Engineer: A histidine stands out among the leucines, valines and phenylalanines at this site on our target, a bacterial FAS1 domain-containing protein.

The target sequence is: MTAADLVDTLKGEGPFTVFAPSDDAFAALPEGTVETLVKPENKDRLTAILLLHVLPGKVMAADVAGQVLDPGTAGGATVHIDGSNGVTVNAANVVTADIECTNGVIHVIDAVLLPSG

The starting binder, a 69-residue miniprotein, is: SNSFAKIFQLLLYAIPNQPKSVEEGLDLIEEAAEKLKEKLGKDYSEEIIEEAKELLRDIFPILFGDDDS

A model of the two together, with the target as the first chain:
């Protein structure tokens, strides 16, 4: 998959799912991580992290209850969603689910999603 | 500390709305502050809003590229 395929996905008019880290989720990052990410030379990395938090399509908590999925994000990387005991996205727990907005749904998570190898 | 968390939240609202220009994206950041206050009870200072706009301006080409300008 290429970046061009991703841009086509975003041109779909939604709905979208956003995993929004809570205010406290950033406190769990290693010291200096935020300061590093905001440096101009790290714009590509910051962008990849942002897009890791966006899924095409409206994914409600009920849609993933009892399911294990690896959907692709807007950035092209996949995330691991496990709805077996509550909902997790990679290592993050969904702490407030199903906040509906005009163009999609927001789920508040307790950790920042980071790219993996 | 939590300043970047709020900047990040504003950006996450704007990105799925698919702004076609930087100016549209900046307007979406303003709208995000109002909408997220309504839905999540979060306050976004003007300083945080302006920082989110500056960051969106910087990463917009990476996220969306330029269509026609």
């Amino acid at each position: 998959m290429t970046a061009a395929d991703l841009v086509d996905t975003l041109k779909g008019e939604g709905p979208f799912t956003v995993f929004a880290p809570s205010d406290d989720a950033f406190a769990a990052l290693p010291e200096g991580t935020v300061e590093t990410l905001v440096k101009p030379e790290n714009k590509d990395r910051l962008t990849a992290i942002l897009l890791l938090h966006v899924l095409p399509g409206k994914v409600m908590a009920a849609d993933v209850a009892g399911q294990v999925l690896d959907p692709g994000t807007a950035g092209g990387a996949t995330v691991h969603i496990d709805g077996s005991n509550g909902v997790t996205v990679n290592a993050a727990n969904v702490v407030t689910a199903d906040i509906e907005c005009t163009n999609g749904v927001i789920h508040v998570i307790d950790a920042v999603l980071l790219p993996s190898g | 500390s939590n300043s970047f968390a709020k900047i990040f939240q504003l950006l996450l609202y704007a990105i799925p709305n698919q702004p076609k220009s930087v100016e549209e994206g900046l307007d979406l950041i303003e709208e995000a502050a109002e909408k997220l206050k309504e839905k999540l009870g979060k306050d976004y200072s003007e300083e945080i809003i302006e920082e989110a706009k500056e960051l969106l301006r910087d990463i917009f080409p990476i996220l969306f590229g330029d269509d026609d300008s």

Analyst: That is the target's His53, which the binder meets with helix 1. All the structures and binding effects we discuss are computed, not measured.

Engineer: Is the binder substitution Leu63Trp predicted to improve on the starting design?

Analyst: No, it is a large step backward. Leu63, in helix 3, rests against the target's Thr47 and Leu51. With tryptophan the binder cannot be placed reliably, so I can only infer that the ring is too bulky there.

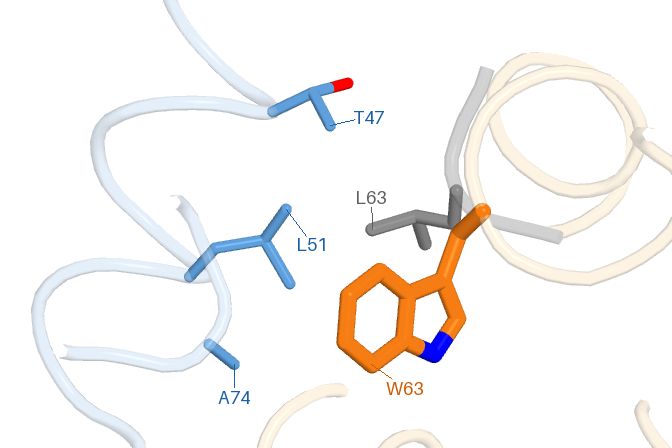
Leu63Trp near target Thr47, Leu51 and Ala74, with the old side chain gray, the new one orange and target residues blue. These views use one predicted model apiece and draw its polar contacts as dashes; a bond that most other predictions lack is treated as absent in the text.

Engineer: Real talk, is Ile59Leu bad news for binding?

Analyst: No, good news: predicted binding rises. In helix 3, isoleucine touches the target's Lys43, while leucine also reaches Leu46, although the binder's Asp58 loses contact with Lys43. Moving the branch farther from the backbone probably fits this nonpolar surface better. This design becomes the current lead.

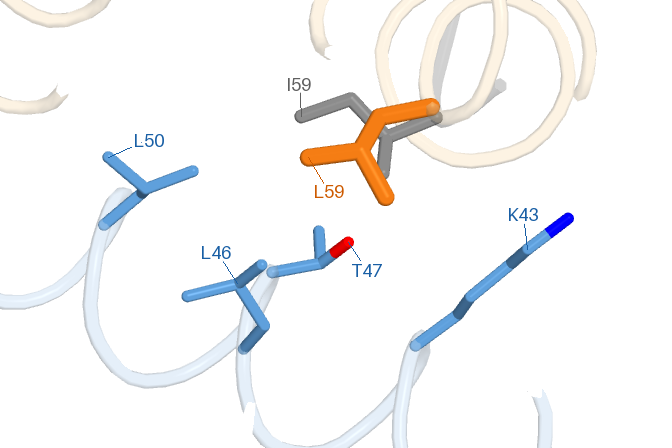
Ile59Leu beside target Lys43, Leu46, Thr47 and Leu50.

Engineer: Would you expect Phe8Gln to destabilise the complex?

Analyst: Yes, it is predicted to be severely destabilised. Phe8, in helix 1, nestles among the target's Pro21, Phe26, Ile49, Leu50 and His53. Glutamine yields no trustworthy bound arrangement, presumably because a polar amide cannot replace a ring in that greasy pocket.

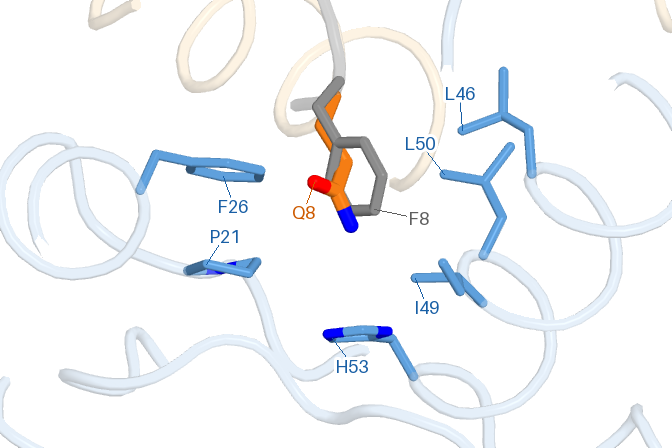
Phe8Gln among target Pro21, Phe26, Ile49, Leu50 and His53.

Engineer: Judge Lys20Met: does binding drop?

Analyst: Yes, predicted binding drops sharply. Neither side chain at this loop position keeps a contact with the target, and the binder's Asp58 even regains target Lys43. The contacts don't explain the loss.

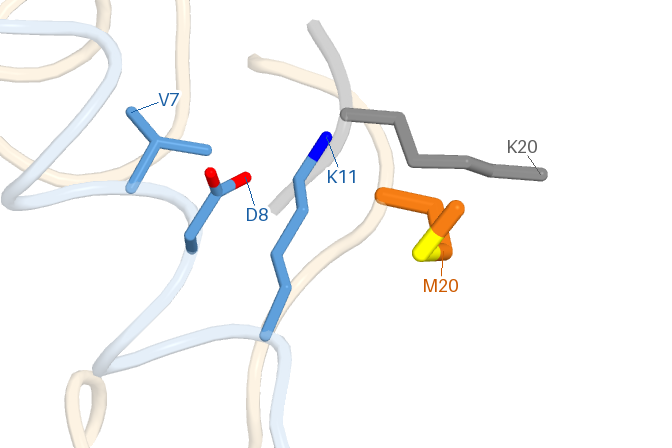
Lys20Met with target Val7, Asp8 and Lys11.

Engineer: Is Asn17Ser with Lys42Arg something I'd regret ordering?

Analyst: Probably; modelled binding gets worse. At the end of helix 1, serine loses Asn17's faint contact with target Asn103. In the loop after helix 2, arginine gives up Lys42's salt bridge to target Asp23 and only grazes Pro21, Ser22 and Val108. The binder's Gln18 gains target Lys11, while its Leu40 leaves Val108. The lost charge pair may matter, but neither substitution is tested alone.

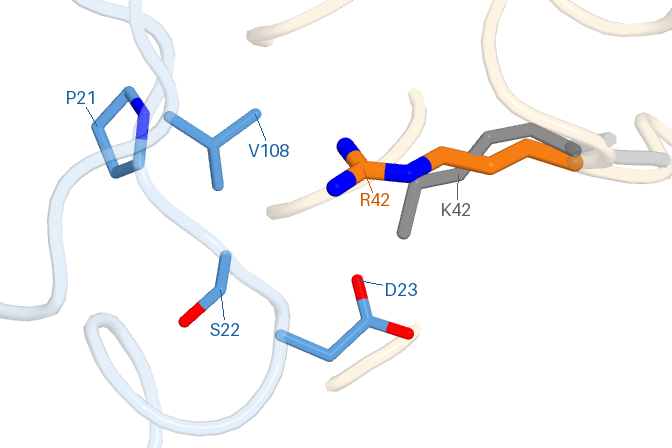
Lys42Arg near target Pro21, Ser22, Asp23 and Val108.

Engineer: Is binding enhanced by Gln18Pro?

Analyst: No, it is predicted to be greatly diminished. In the current lead, Gln18, just past helix 1, only brushes target Phe16. Proline brushes Lys11 and Asn103 too, and the binder's Leu40 loses target Val108. Proline's rigid backbone may distort the loop.

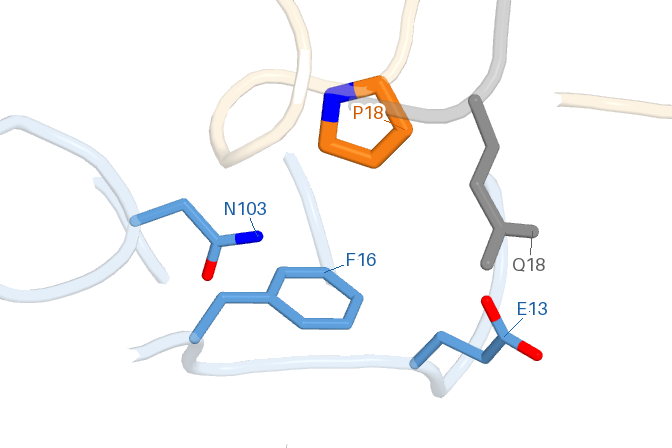
Gln18Pro near target Glu13, Phe16 and Asn103.

Engineer: Is Gln18Glu with Leu40Gln predicted to improve on the current lead?

Analyst: No, it falls far behind. Glu18 lies against target Phe16 and hydrogen-bonds to Asn103. But in helix 2, glutamine abandons Leu40's packing against target Ile99 and Val108, and the binder's Lys39 also loses Ile99. That lost nonpolar contact plausibly outweighs the new bond, though the effects aren't separated.

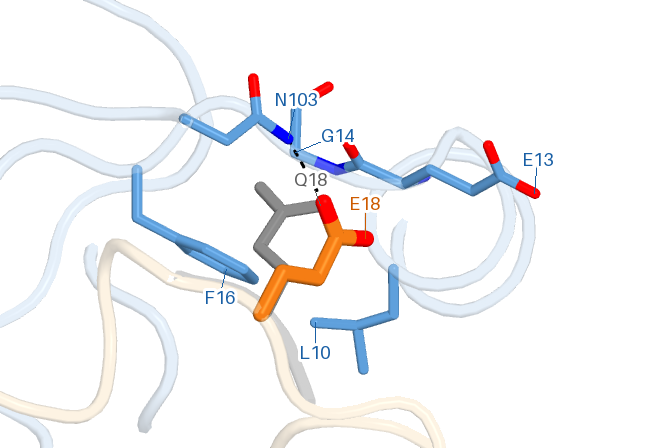
Gln18Glu near target Leu10, Phe16 and Asn103, with the old binder overlaid on the new pose.

Engineer: Is Asp68Leu bad news for binding?

Analyst: No, the prediction is neutral. This position in the binder's tail makes no lasting target contact with either residue, so leucine apparently has nothing to grip. Asp68 stays.

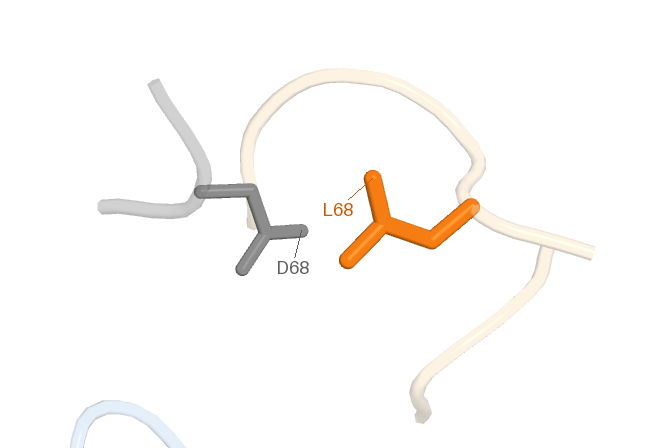
Asp68Leu, with the old binder overlaid on the new pose and no target residue close enough to draw.

Engineer: Would you expect Pro16Glu with Lys42Arg to destabilise the complex?

Analyst: Yes, I'd expect a large loss of stability. Pro16, late in helix 1, sits against target Phe16. Glutamate instead contacts Val18, Asn103 and Gly104, hydrogen-bonding through its own backbone to Asn103 and also bonding to Val105's backbone. Arg42 keeps the salt bridge to target Asp23 here, but the binder's Lys6 and Gln9 lose their bonds to that aspartate, and its Leu40 leaves target Ile99. Partly burying a charge may cost more than the new bonds repay, though arginine could share the blame.

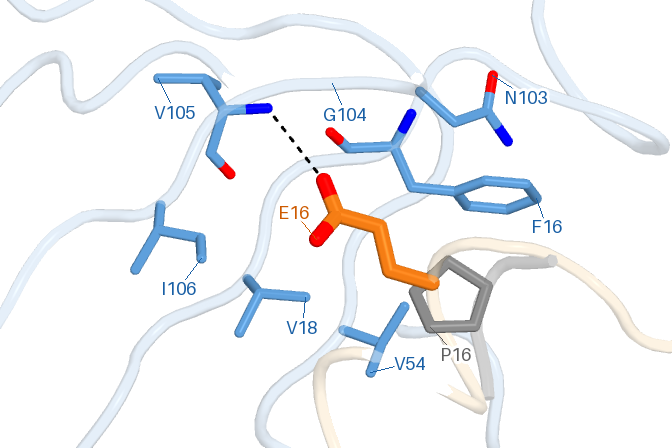
Pro16Glu among target Phe16, Val18, Asn103, Gly104 and Val105.

Engineer: Judge Asn2Ser with Pro16Ala: does binding drop?

Analyst: No, predicted binding climbs. Near the binder's N-terminus, serine drops Asn2's glancing contact with target Asp23, while Ala16 meets target Phe16 as proline does. The binder's Lys6 and Gln9 lose their bonds to Asp23, and its Leu40 loses target Val108, so the contacts don't account for the gain. Alanine may suit the helix better, but neither substitution can be credited alone. Both join Leu59 in the current lead.

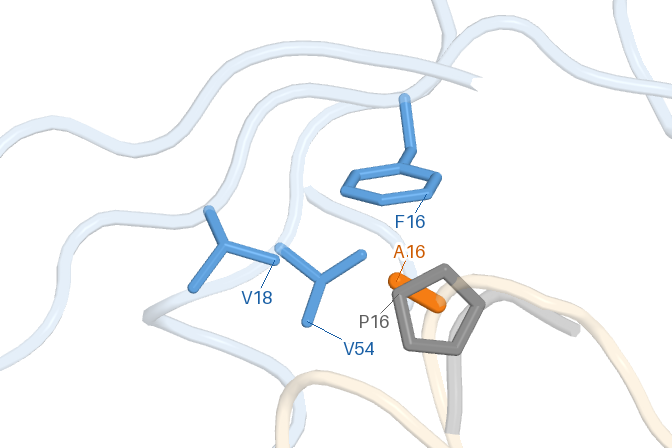
Pro16Ala beside target Phe16, Val18 and Val54.

Engineer: Would I regret ordering Lys35His?

Analyst: Not really; computed binding is about unchanged. This helix 2 position trades a light touch on target Thr102 for packing against Cys101, with no evident benefit. The current lead keeps lysine.

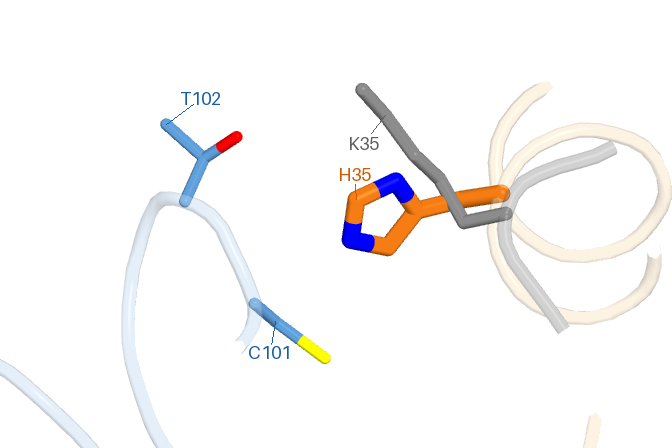
Lys35His beside target Cys101 and Thr102.

Engineer: Is binding enhanced by Tyr13Leu?

Analyst: No, it is essentially unaltered in the prediction. In helix 1, Tyr13 leans on target Cys101, whereas leucine meets Val18 and Ile106. The binder's Lys35 picks up Cys101, and its Lys6 and Gln9 regain their bonds to target Asp23. One arrangement seems as serviceable as the other, and tyrosine stays.

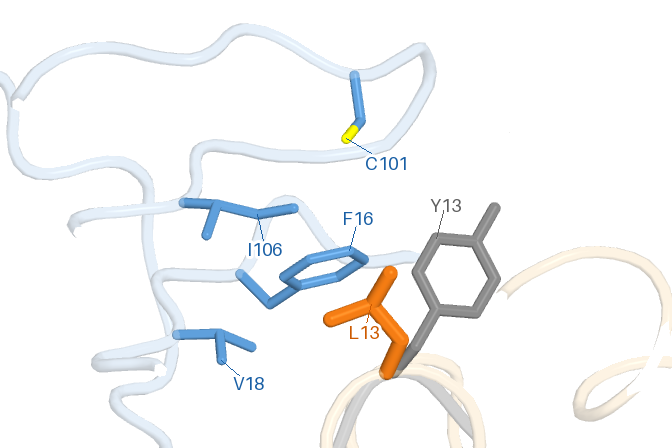
Tyr13Leu among target Phe16, Val18, Cys101 and Ile106.

Engineer: Is Phe8Lys with Ala16Asn predicted to be an improvement?

Analyst: No, a major step backward. Phe8 fills the pocket by target Phe26 and His53, and Ala16 touches target Phe16, but the new design has no dependable placement. A charge in that pocket is the likely problem, consistent with Phe8Gln, although asparagine may contribute.

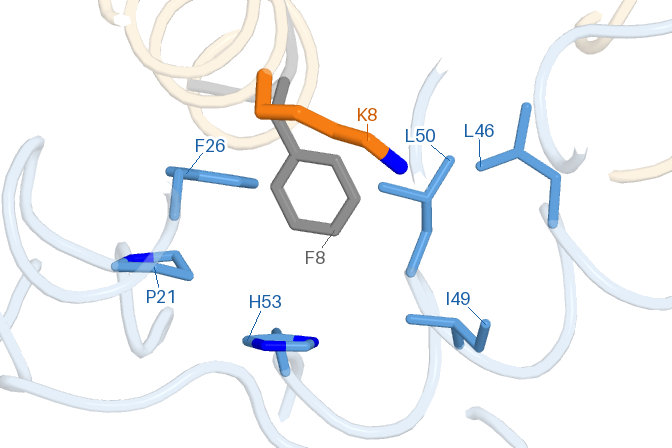
Phe8Lys among target Pro21, Phe26, Ile49, Leu50 and His53.

Engineer: Straight answer: is Ala16Val with Gln18Ala bad news?

Analyst: Yes, predicted binding suffers badly. Valine reaches beyond target Phe16 to Val18 and Val54. Ala18 skims target Leu10 and Lys11, whereas the current lead's Gln18 has no stable partner. The binder's Phe64 gains target Leu10, while its Leu55 loses target Leu46. Valine's branching might strain the helix or shift the binder, but the cause isn't isolated, and added contacts do not guarantee a better design.

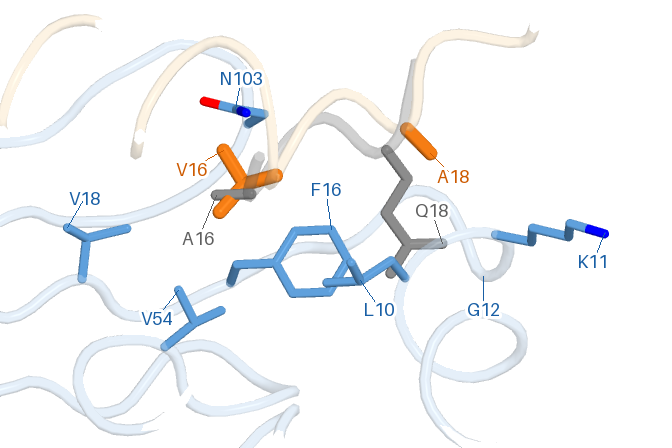
Ala16Val and Gln18Ala with target Leu10, Lys11, Phe16, Val18 and Val54.

Engineer: Would you expect Lys35His with Leu63Ile to destabilise the complex?

Analyst: No, predicted stability stays about the same. His35 again exchanges target Thr102 for Cys101, and Ile63 keeps target Thr47 but loses Leu51. Since Lys35His alone is neutral, position 63 appears to tolerate another side chain of leucine's size. Neither is carried forward.

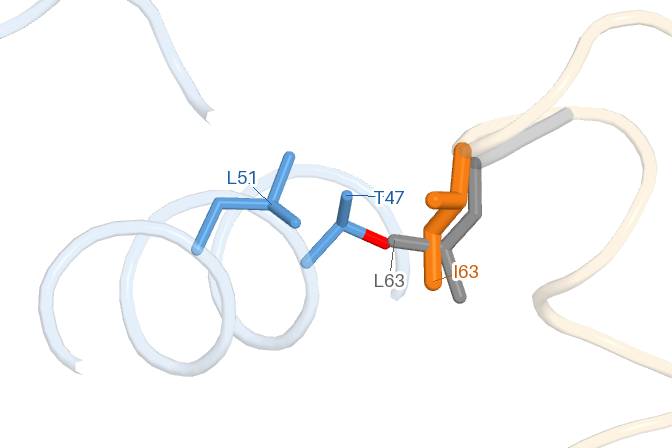
Leu63Ile beside target Thr47 and Leu51.

Engineer: Judge Leu12Glu with Leu59Tyr: does binding drop?

Analyst: Yes, modelled binding drops steeply. In helix 1, Leu12 contacts target Val18, Leu50 and His53, and glutamate loses Leu50. Tyr59 keeps target Lys43 and Leu46 and adds Thr47. The binder's Asp58 gains a backbone hydrogen bond to Lys43, while its Leu55 loses Leu46. A charge on a nonpolar surface, crowding by tyrosine, or both could be responsible.

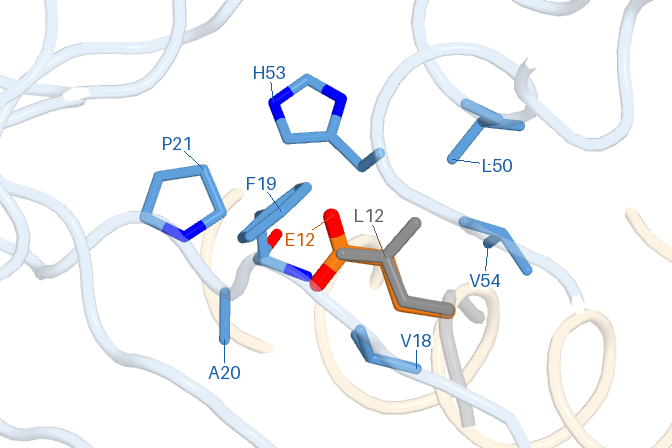
Leu12Glu among target Val18, Ala20, Leu50 and His53.

Engineer: Is Lys39Thr with Lys42Leu an order I'd regret?

Analyst: Probably; predicted binding gets much worse. Lys39, in helix 2, lies along target Ile99 and hydrogen-bonds to Glu100's backbone, and the shorter threonine hardly reaches either. Leu42 cannot form lysine's salt bridge to target Asp23 and finds no other lasting contact. Either loss could contribute.

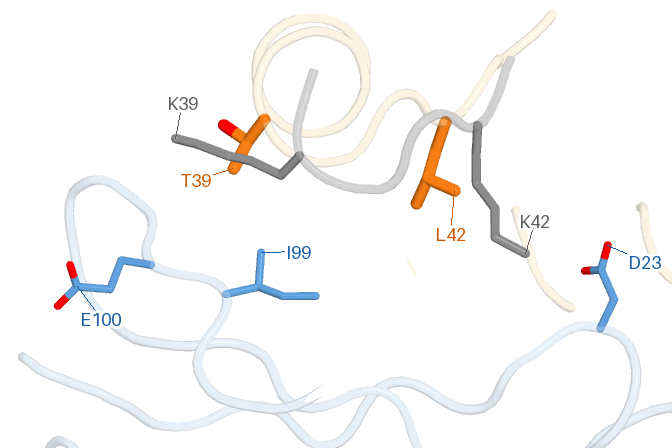
Lys39Thr and Lys42Leu with target Asp23, Ile99 and Glu100.

Engineer: Which design comes out best overall?

Analyst: The one carrying Asn2Ser, Pro16Ala and Ile59Leu. It is predicted to bind far better than the start, and its interface is modelled with confidence.

Its sequence is: SSSFAKIFQLLLYAIANQPKSVEEGLDLIEEAAEKLKEKLGKDYSEEIIEEAKELLRDLFPILFGDDDS

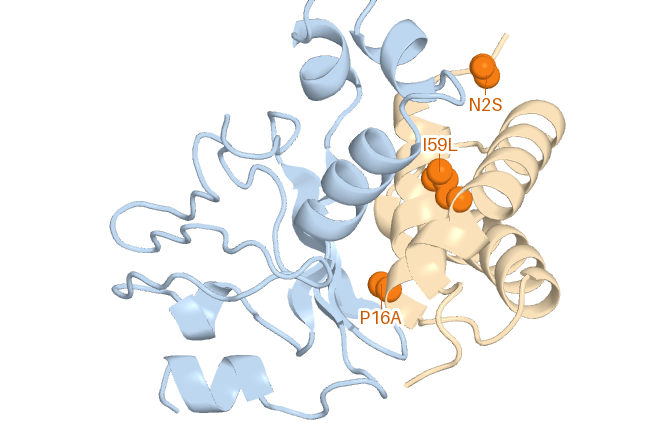
The final complex, with the target pale blue, the binder pale orange and the side chains changed by Asn2Ser, Pro16Ala and Ile59Leu as orange spheres.

Engineer: What does this target want from a binder?

Analyst: The predictions favor a nonpolar face on helix 1. Phe8 supplies an aromatic ring to the pocket by target Phe26 and His53, while the binder's Phe4, Leu11, Leu12 and Ile15 cover the surrounding surface. Position 13 accepts tyrosine or leucine. Small alanine looks best at position 16, though that position only ever changes alongside another.

On helix 3, they favor medium aliphatic side chains: leucine at 59 to reach target Leu46, and leucine or isoleucine at 63 against target Thr47. Paired substitutions suggest keeping the binder's Leu40 against target Ile99, its long Lys39 for the backbone of target Glu100, and its Lys42 for the charge of target Asp23.

They argue against polar residues at binder position 8, tryptophan at 63, proline at 18 and, for unclear reasons, methionine at 20. With less certainty, they also disfavor glutamate at 12 or 16, valine at 16 and tyrosine at 59. Extra contacts around the rim bring no reliable predicted gain, so preserving the nonpolar fit comes first.